# Side-chain swaps in a nanobody against a FAS1-like dehydratase domain

The target was a FAS1-like dehydratase domain-containing protein from Propionibacteriales.

Target sequence: MPITAEHVGRRYPDTPEYVVSRAKIAEFAAALGDDNPAYAGDHPIAPPTFAAVIAAQAWGALFSDAELGLALNRIIHGEQNFTFHRPLTDGDAVISRLTIEKVRNRGQMDWITVLVDLTVDGQTVCESRSTLMHTREASHD

Starting nanobody, numbered sequentially along the chain: QVQLQESGGGLVQPGGSLRLSCAASGSTSGINLEGWYRQPPGKQREWVATILLLGFTKYADSVKGRFAISRDNAKNTVYLQMNDLKPEDTAVYYCNAFSLDYTSWGQGTQVTVSS

All structures and changes in binding described here were predicted by computer, with nothing measured at the bench.

## Step 1: L53F and L54F

The paired CDR2 swaps L53F and L54F were predicted to be beneficial. Binder Leu53 had rested against target Trp59, and Phe53 added Ala52 and Ala56. Binder Phe54 kept the leucine's contact with target His77 and also reached Ala52. The larger rings probably covered this mostly nonpolar surface better, though neither could be credited alone. Both entered the baseline.

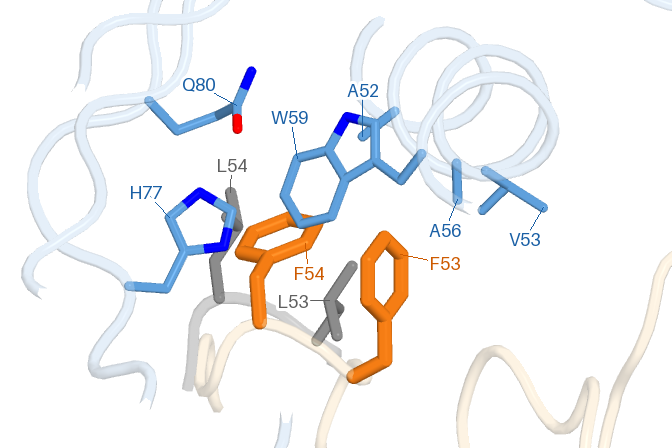
L53F and L54F, old side chains in gray and new in orange, with target residues including Ala52, Ala56, Trp59 and His77 in blue. In every panel, a dashed line is a polar contact in that particular model; the discussion ignores those that don't recur across predictions.

## Step 2: F98W

In CDR3, F98W was predicted to be beneficial. Binder Phe98 had touched target Lys24, Glu27 and Phe28. Tryptophan kept these, reached Phe50 and Val53, and hydrogen-bonded to Glu27. Its broad ring and NH donor apparently outweighed the loss of contacts from binder Leu33 to target Ala31 and binder Thr103 to target Glu27. Trp98 was carried forward.

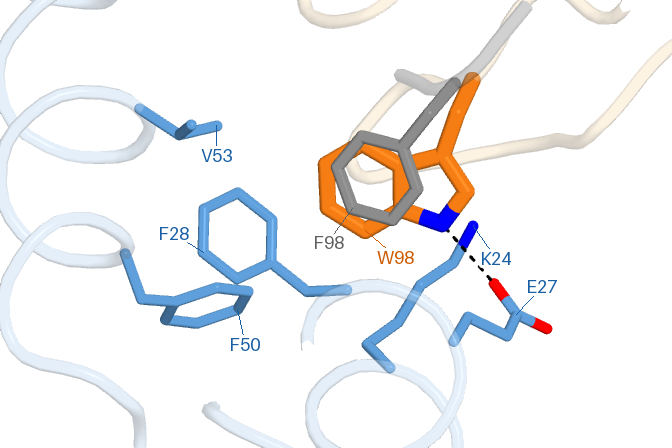
F98W with target Lys24, Glu27, Phe28, Phe50 and Val53.

## Step 3: L33P

The CDR1 swap L33P was predicted to be deleterious and was dropped. Proline still met target Phe28, but binder Asn32 lost target Val53 and binder Phe53 lost target Ala56. Proline's constrained backbone may have reshaped the loop at a cost that new contacts elsewhere did not repay.

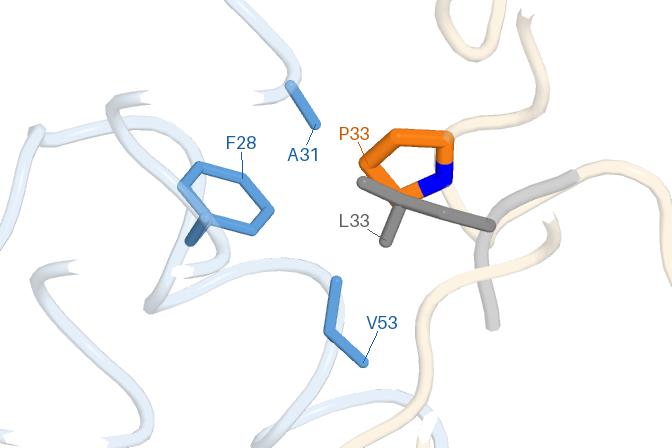
L33P beside target Phe28, Ala31 and Val53.

## Step 4: S99T

For S99T the prediction was neutral, so the baseline kept serine. Both residues made a backbone hydrogen bond with target Lys24, which plausibly left the extra methyl group with little to contribute.

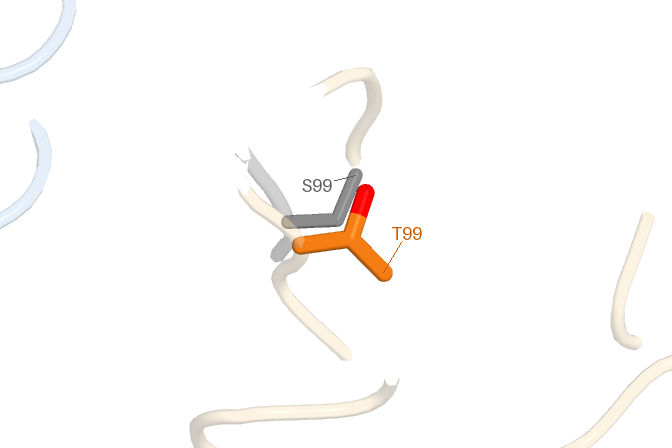
S99T, with no target residue near enough to draw.

## Step 5: W98Q

W98Q came out as deleterious in the prediction. Glutamine hydrogen-bonded to target Lys24 but gave up tryptophan's bond to Glu27 and all its packing, including that against Phe28, Phe50 and Val53. New hydrogen bonds from binder Lys58 and Thr103 apparently could not make up for the ring, and Trp98 stayed.

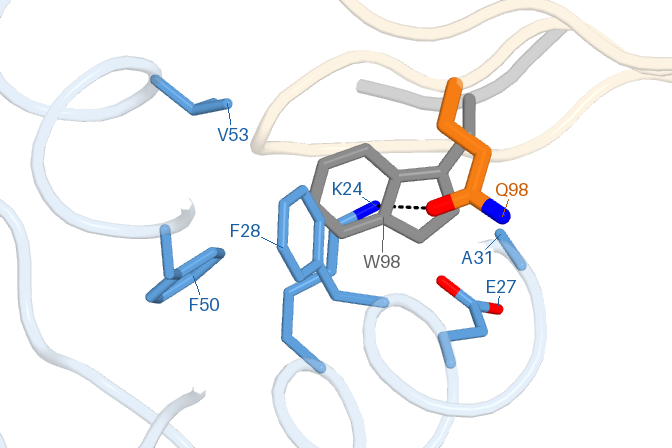
W98Q among target Lys24, Glu27, Phe28, Ala31, Phe50 and Val53.

## Step 6: W98Y

At the same position, W98Y was predicted to be strongly deleterious and was discarded. Tyrosine still lay against target Lys24, Glu27 and Phe28, but lost Phe50, Val53 and the hydrogen bond to Glu27. This suggested that tryptophan's particular shape and donor mattered, although the contacts did not explain why tyrosine fared worse than glutamine.

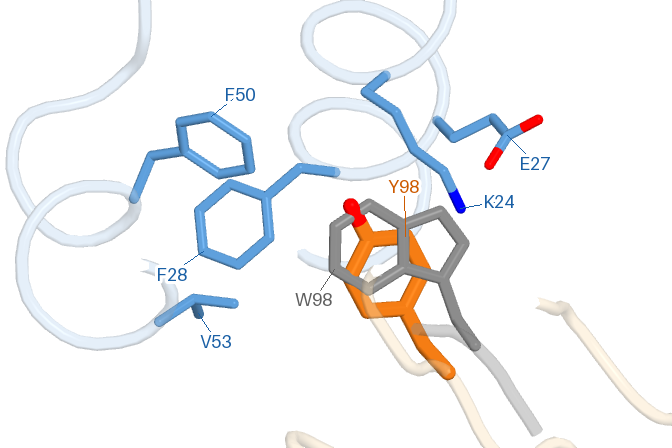
W98Y with target Lys24, Glu27, Phe28, Phe50 and Val53.

## Step 7: F54R

F54R had a strongly deleterious predicted effect. Binder Phe54 had sat against target Ala52 and His77, whereas the arginine variant could not be placed reliably on the target. A flexible, charged chain was presumably a poor substitute for the flat ring, which was retained.

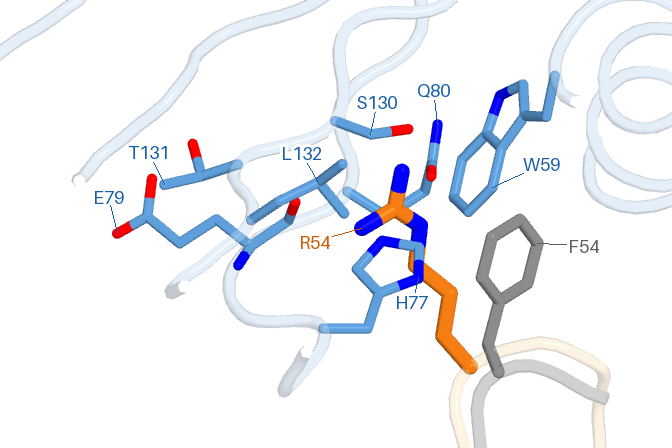
F54R laid onto the baseline pose, near target residues including Trp59, His77, Glu79 and Gln80.

## Step 8: F54S

The swap F54S was also predicted to be strongly deleterious, leaving the baseline unchanged. No trustworthy complex emerged, but serine was probably too small and polar to replace the ring against target Ala52 and His77. Together with arginine, it pointed to a need for nonpolar bulk here.

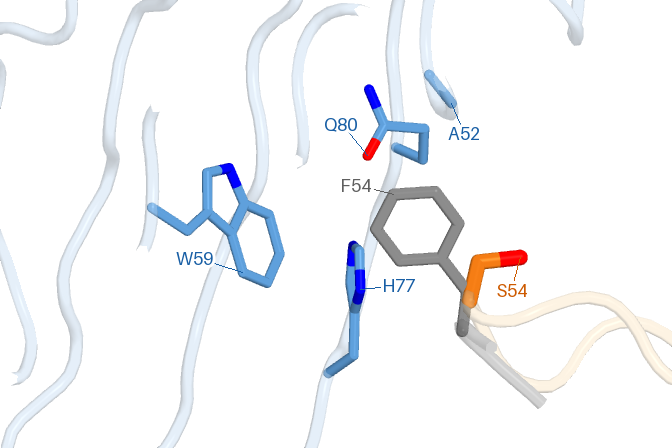
F54S overlaid on the baseline pose, with target Ala52, Trp59, His77 and Gln80.

## Step 9: T50R

In CDR2, T50R was predicted to be severely deleterious. Binder Thr50 had hydrogen-bonded to the backbone of target Ala31, and with arginine the binding geometry became uncertain. A site so close to the target's main chain may have lacked room for a long side chain. Threonine remained.

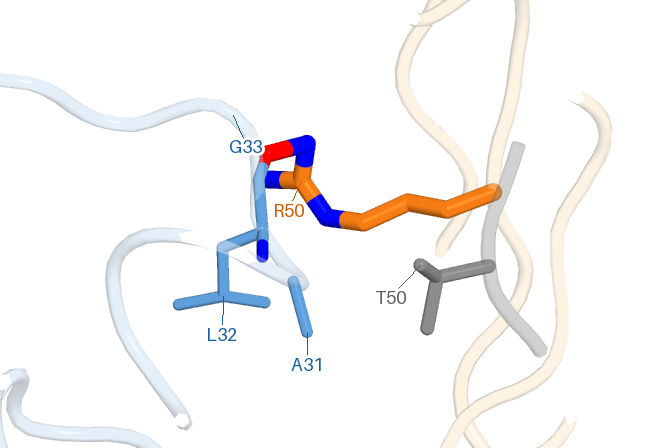
T50R next to target Ala31, Leu32 and Gly33.

## Step 10: L100D

With L100D, the predicted effect was strongly deleterious, and leucine was kept. Binder Leu100 had nestled among target Tyr18, Phe50, Val53, Ile54 and Gln57, while the variant had no dependable placement. Burying a carboxylate in this largely hydrophobic pocket would likely have cost it its water without compensation.

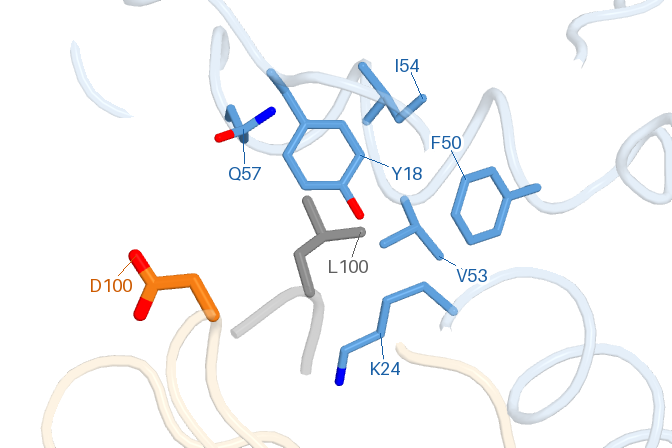
L100D laid onto the baseline pose, with target residues including Tyr18, Phe50, Val53 and Ile54.

## Step 11: L100M

L100M was predicted to be neutral and was not adopted. Methionine kept target Tyr18, Val53, Ile54 and Gln57, lost Phe50, and made a backbone hydrogen bond with Lys24. The pocket seemed to accept another flexible, nonpolar side chain of similar volume.

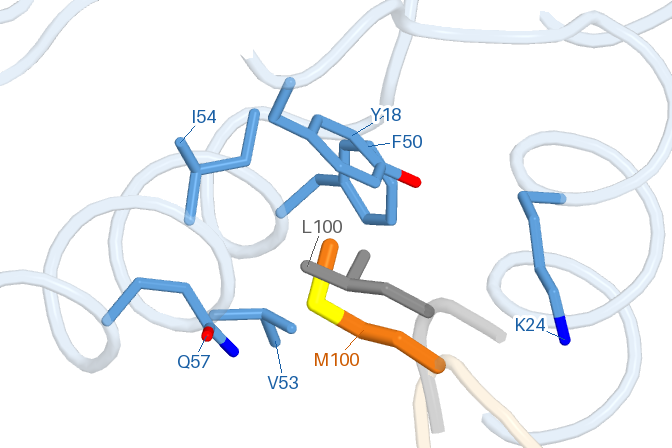
L100M among target Tyr18, Lys24, Phe50, Val53, Ile54 and Gln57.

## Step 12: L33I and L52F

Together, L33I and L52F were predicted to be deleterious, and neither was kept. Binder Ile33 preserved the contact with target Phe28. Binder Leu52 had only grazed target Leu32, whereas Phe52 pressed against both Leu32 and Phe28. These added contacts did not explain the decline, and neither swap could be singled out.

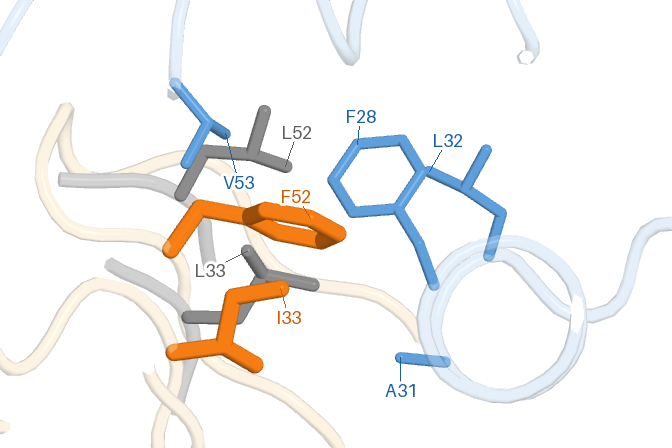
L33I and L52F with target Phe28, Ala31, Leu32 and Val53.

## Step 13: D101E

The CDR3 swap D101E was predicted to be beneficial and joined the baseline. Aspartate and glutamate alike only brushed target Lys24. Elsewhere, binder Phe54 gained target Gln80 and binder Trp98 lost target Phe50, but the same shifts had accompanied the neutral L100M. The longer acid may have complemented the lysine's charge better, though the contacts left the gain unexplained.

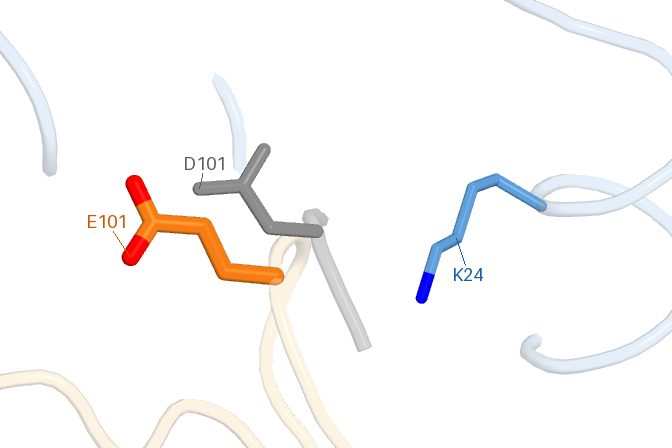
D101E near target Lys24.

## Step 14: Y102L

Next door, Y102L gave a deleterious prediction, so tyrosine stayed. Binder Tyr102 had made only glancing contact with target Lys24. Leu102 formed a backbone hydrogen bond with that lysine, but binder Leu100 lost its own, and binder Phe54 lost target Gln80. Despite some gains elsewhere, the loop may have settled less favorably.

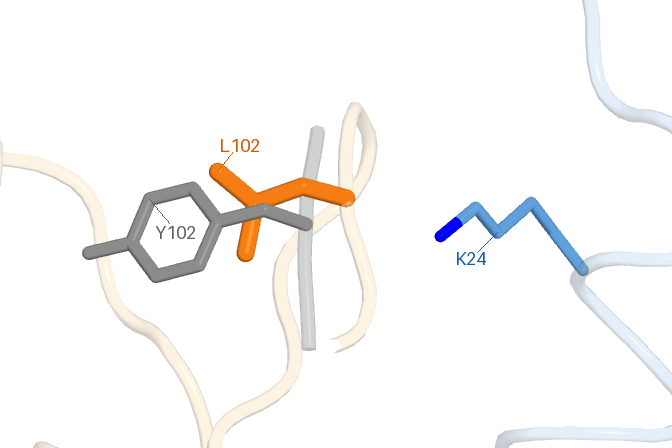
Y102L near target Lys24.

## Step 15: F53Q and L100F

Combining F53Q with L100F was predicted to be strongly deleterious, and the pair was dropped. Binder Phe53 had covered target Ala52, Val53, Ala56 and Trp59, while binder Leu100 had occupied the pocket by target Tyr18. The variant yielded no reliable complex. Lost nonpolar packing at 53, crowding at 100, or both could have been responsible.

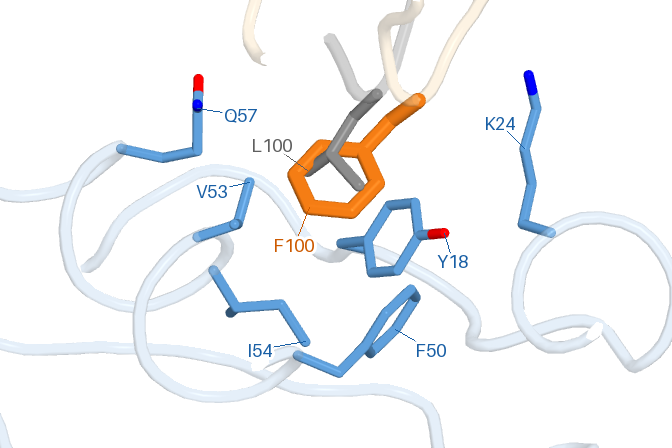
L100F with target Tyr18, Lys24, Phe50, Val53, Ile54 and Gln57.

## Step 16: T50M and F54K

For T50M with F54K, the prediction was severely deleterious, and the baseline stood. Binder Thr50 had bonded to the backbone of target Ala31, and binder Phe54 had contacted target Thr49, Ala52, His77 and Gln80. The new arrangement was too uncertain to interpret. Either swap could have hurt, since one removed a hydroxyl and the other traded a ring for a charge.

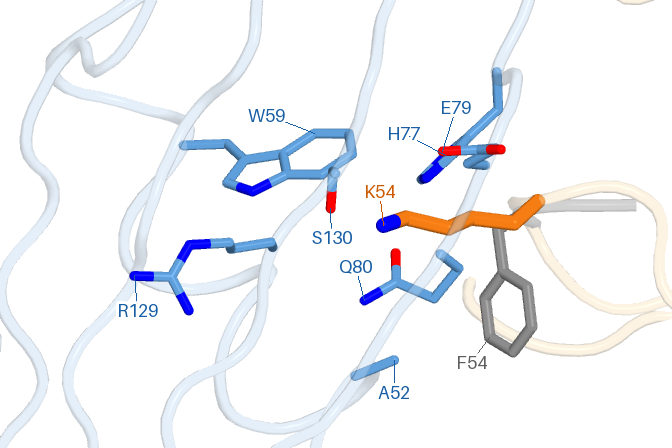
F54K overlaid on the baseline pose, with target residues including Ala52, Trp59, His77 and Gln80.

## Step 17: T50W

T50W was predicted to be strongly deleterious and was set aside. Tryptophan leaned on target Leu32 but lost threonine's packing and hydrogen bond to Ala31. Binder Trp47 lost its own hold on that alanine too, suggesting that the added bulk disturbed a neighboring anchor.

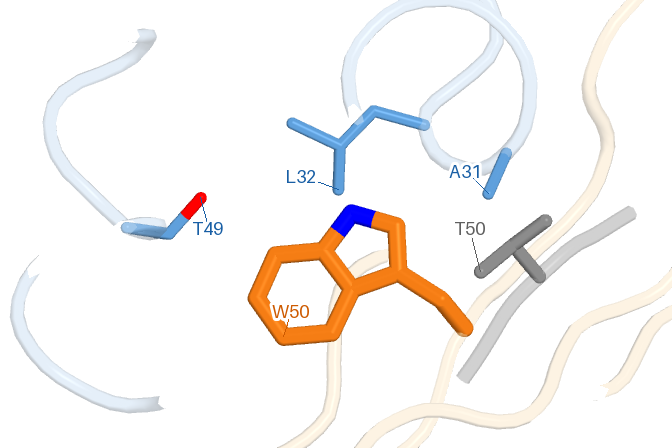
T50W beside target Ala31, Leu32 and Thr49.

## Step 18: T50I and L52F

Pairing T50I with L52F had a strongly deleterious predicted effect, and neither swap was retained. Binder Ile50 touched target Leu32 but lacked the bond to Ala31. Binder Phe52 spread from target Phe28 to Leu32 and Thr49, while binder Phe54 lost target Thr49 and Gln80. Because isoleucine is branched like threonine, the missing hydroxyl was a plausible cause, but L52F may have shared the blame.

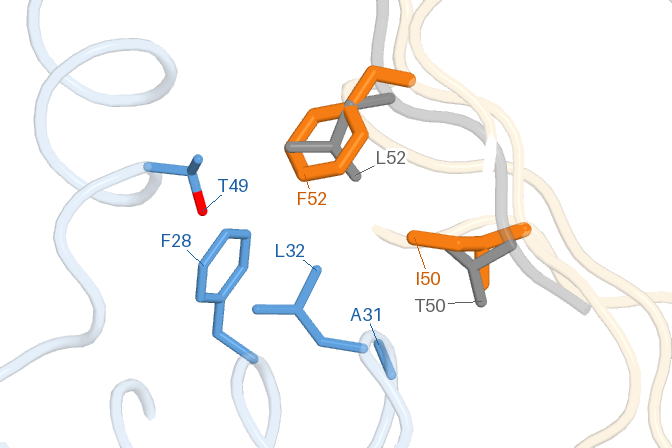
T50I and L52F with target Phe28, Ala31, Leu32 and Thr49.

## What the predictions favored

The best design carried L53F, L54F, F98W and D101E, which together were predicted to be strongly beneficial relative to the start.

Final sequence: QVQLQESGGGLVQPGGSLRLSCAASGSTSGINLEGWYRQPPGKQREWVATILFFGFTKYADSVKGRFAISRDNAKNTVYLQMNDLKPEDTAVYYCNAWSLEYTSWGQGTQVTVSS

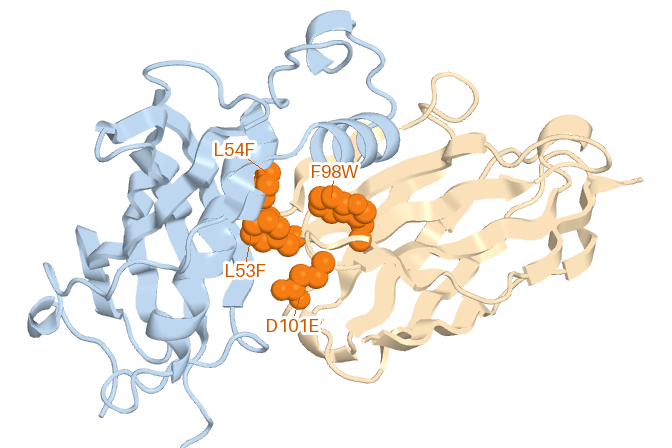
The whole final complex, with the target pale blue, the binder pale orange and the changed side chains as orange spheres.

The predictions favored phenylalanines at binder positions 53 and 54, covering the target surface around Ala52, Trp59 and His77. At binder position 98 they preferred tryptophan, which combined packing against target Phe28 and Val53 with a hydrogen bond to Glu27. Leucine or methionine suited binder position 100, in the pocket by target Tyr18, and glutamate was preferred at 101 for less clear reasons. Binder Thr50 and Trp47 held the backbone of target Ala31, and every variant that replaced this small hydroxyl-bearing threonine fared far worse.

The predictions argued against larger residues at binder position 50, charged or small polar ones at 54, aspartate at 100, glutamine or tyrosine at 98, proline at 33 and leucine at 102. Both pairs containing L52F also lost ground despite its wider packing, so extra contacts alone were not a dependable guide to better predicted binding.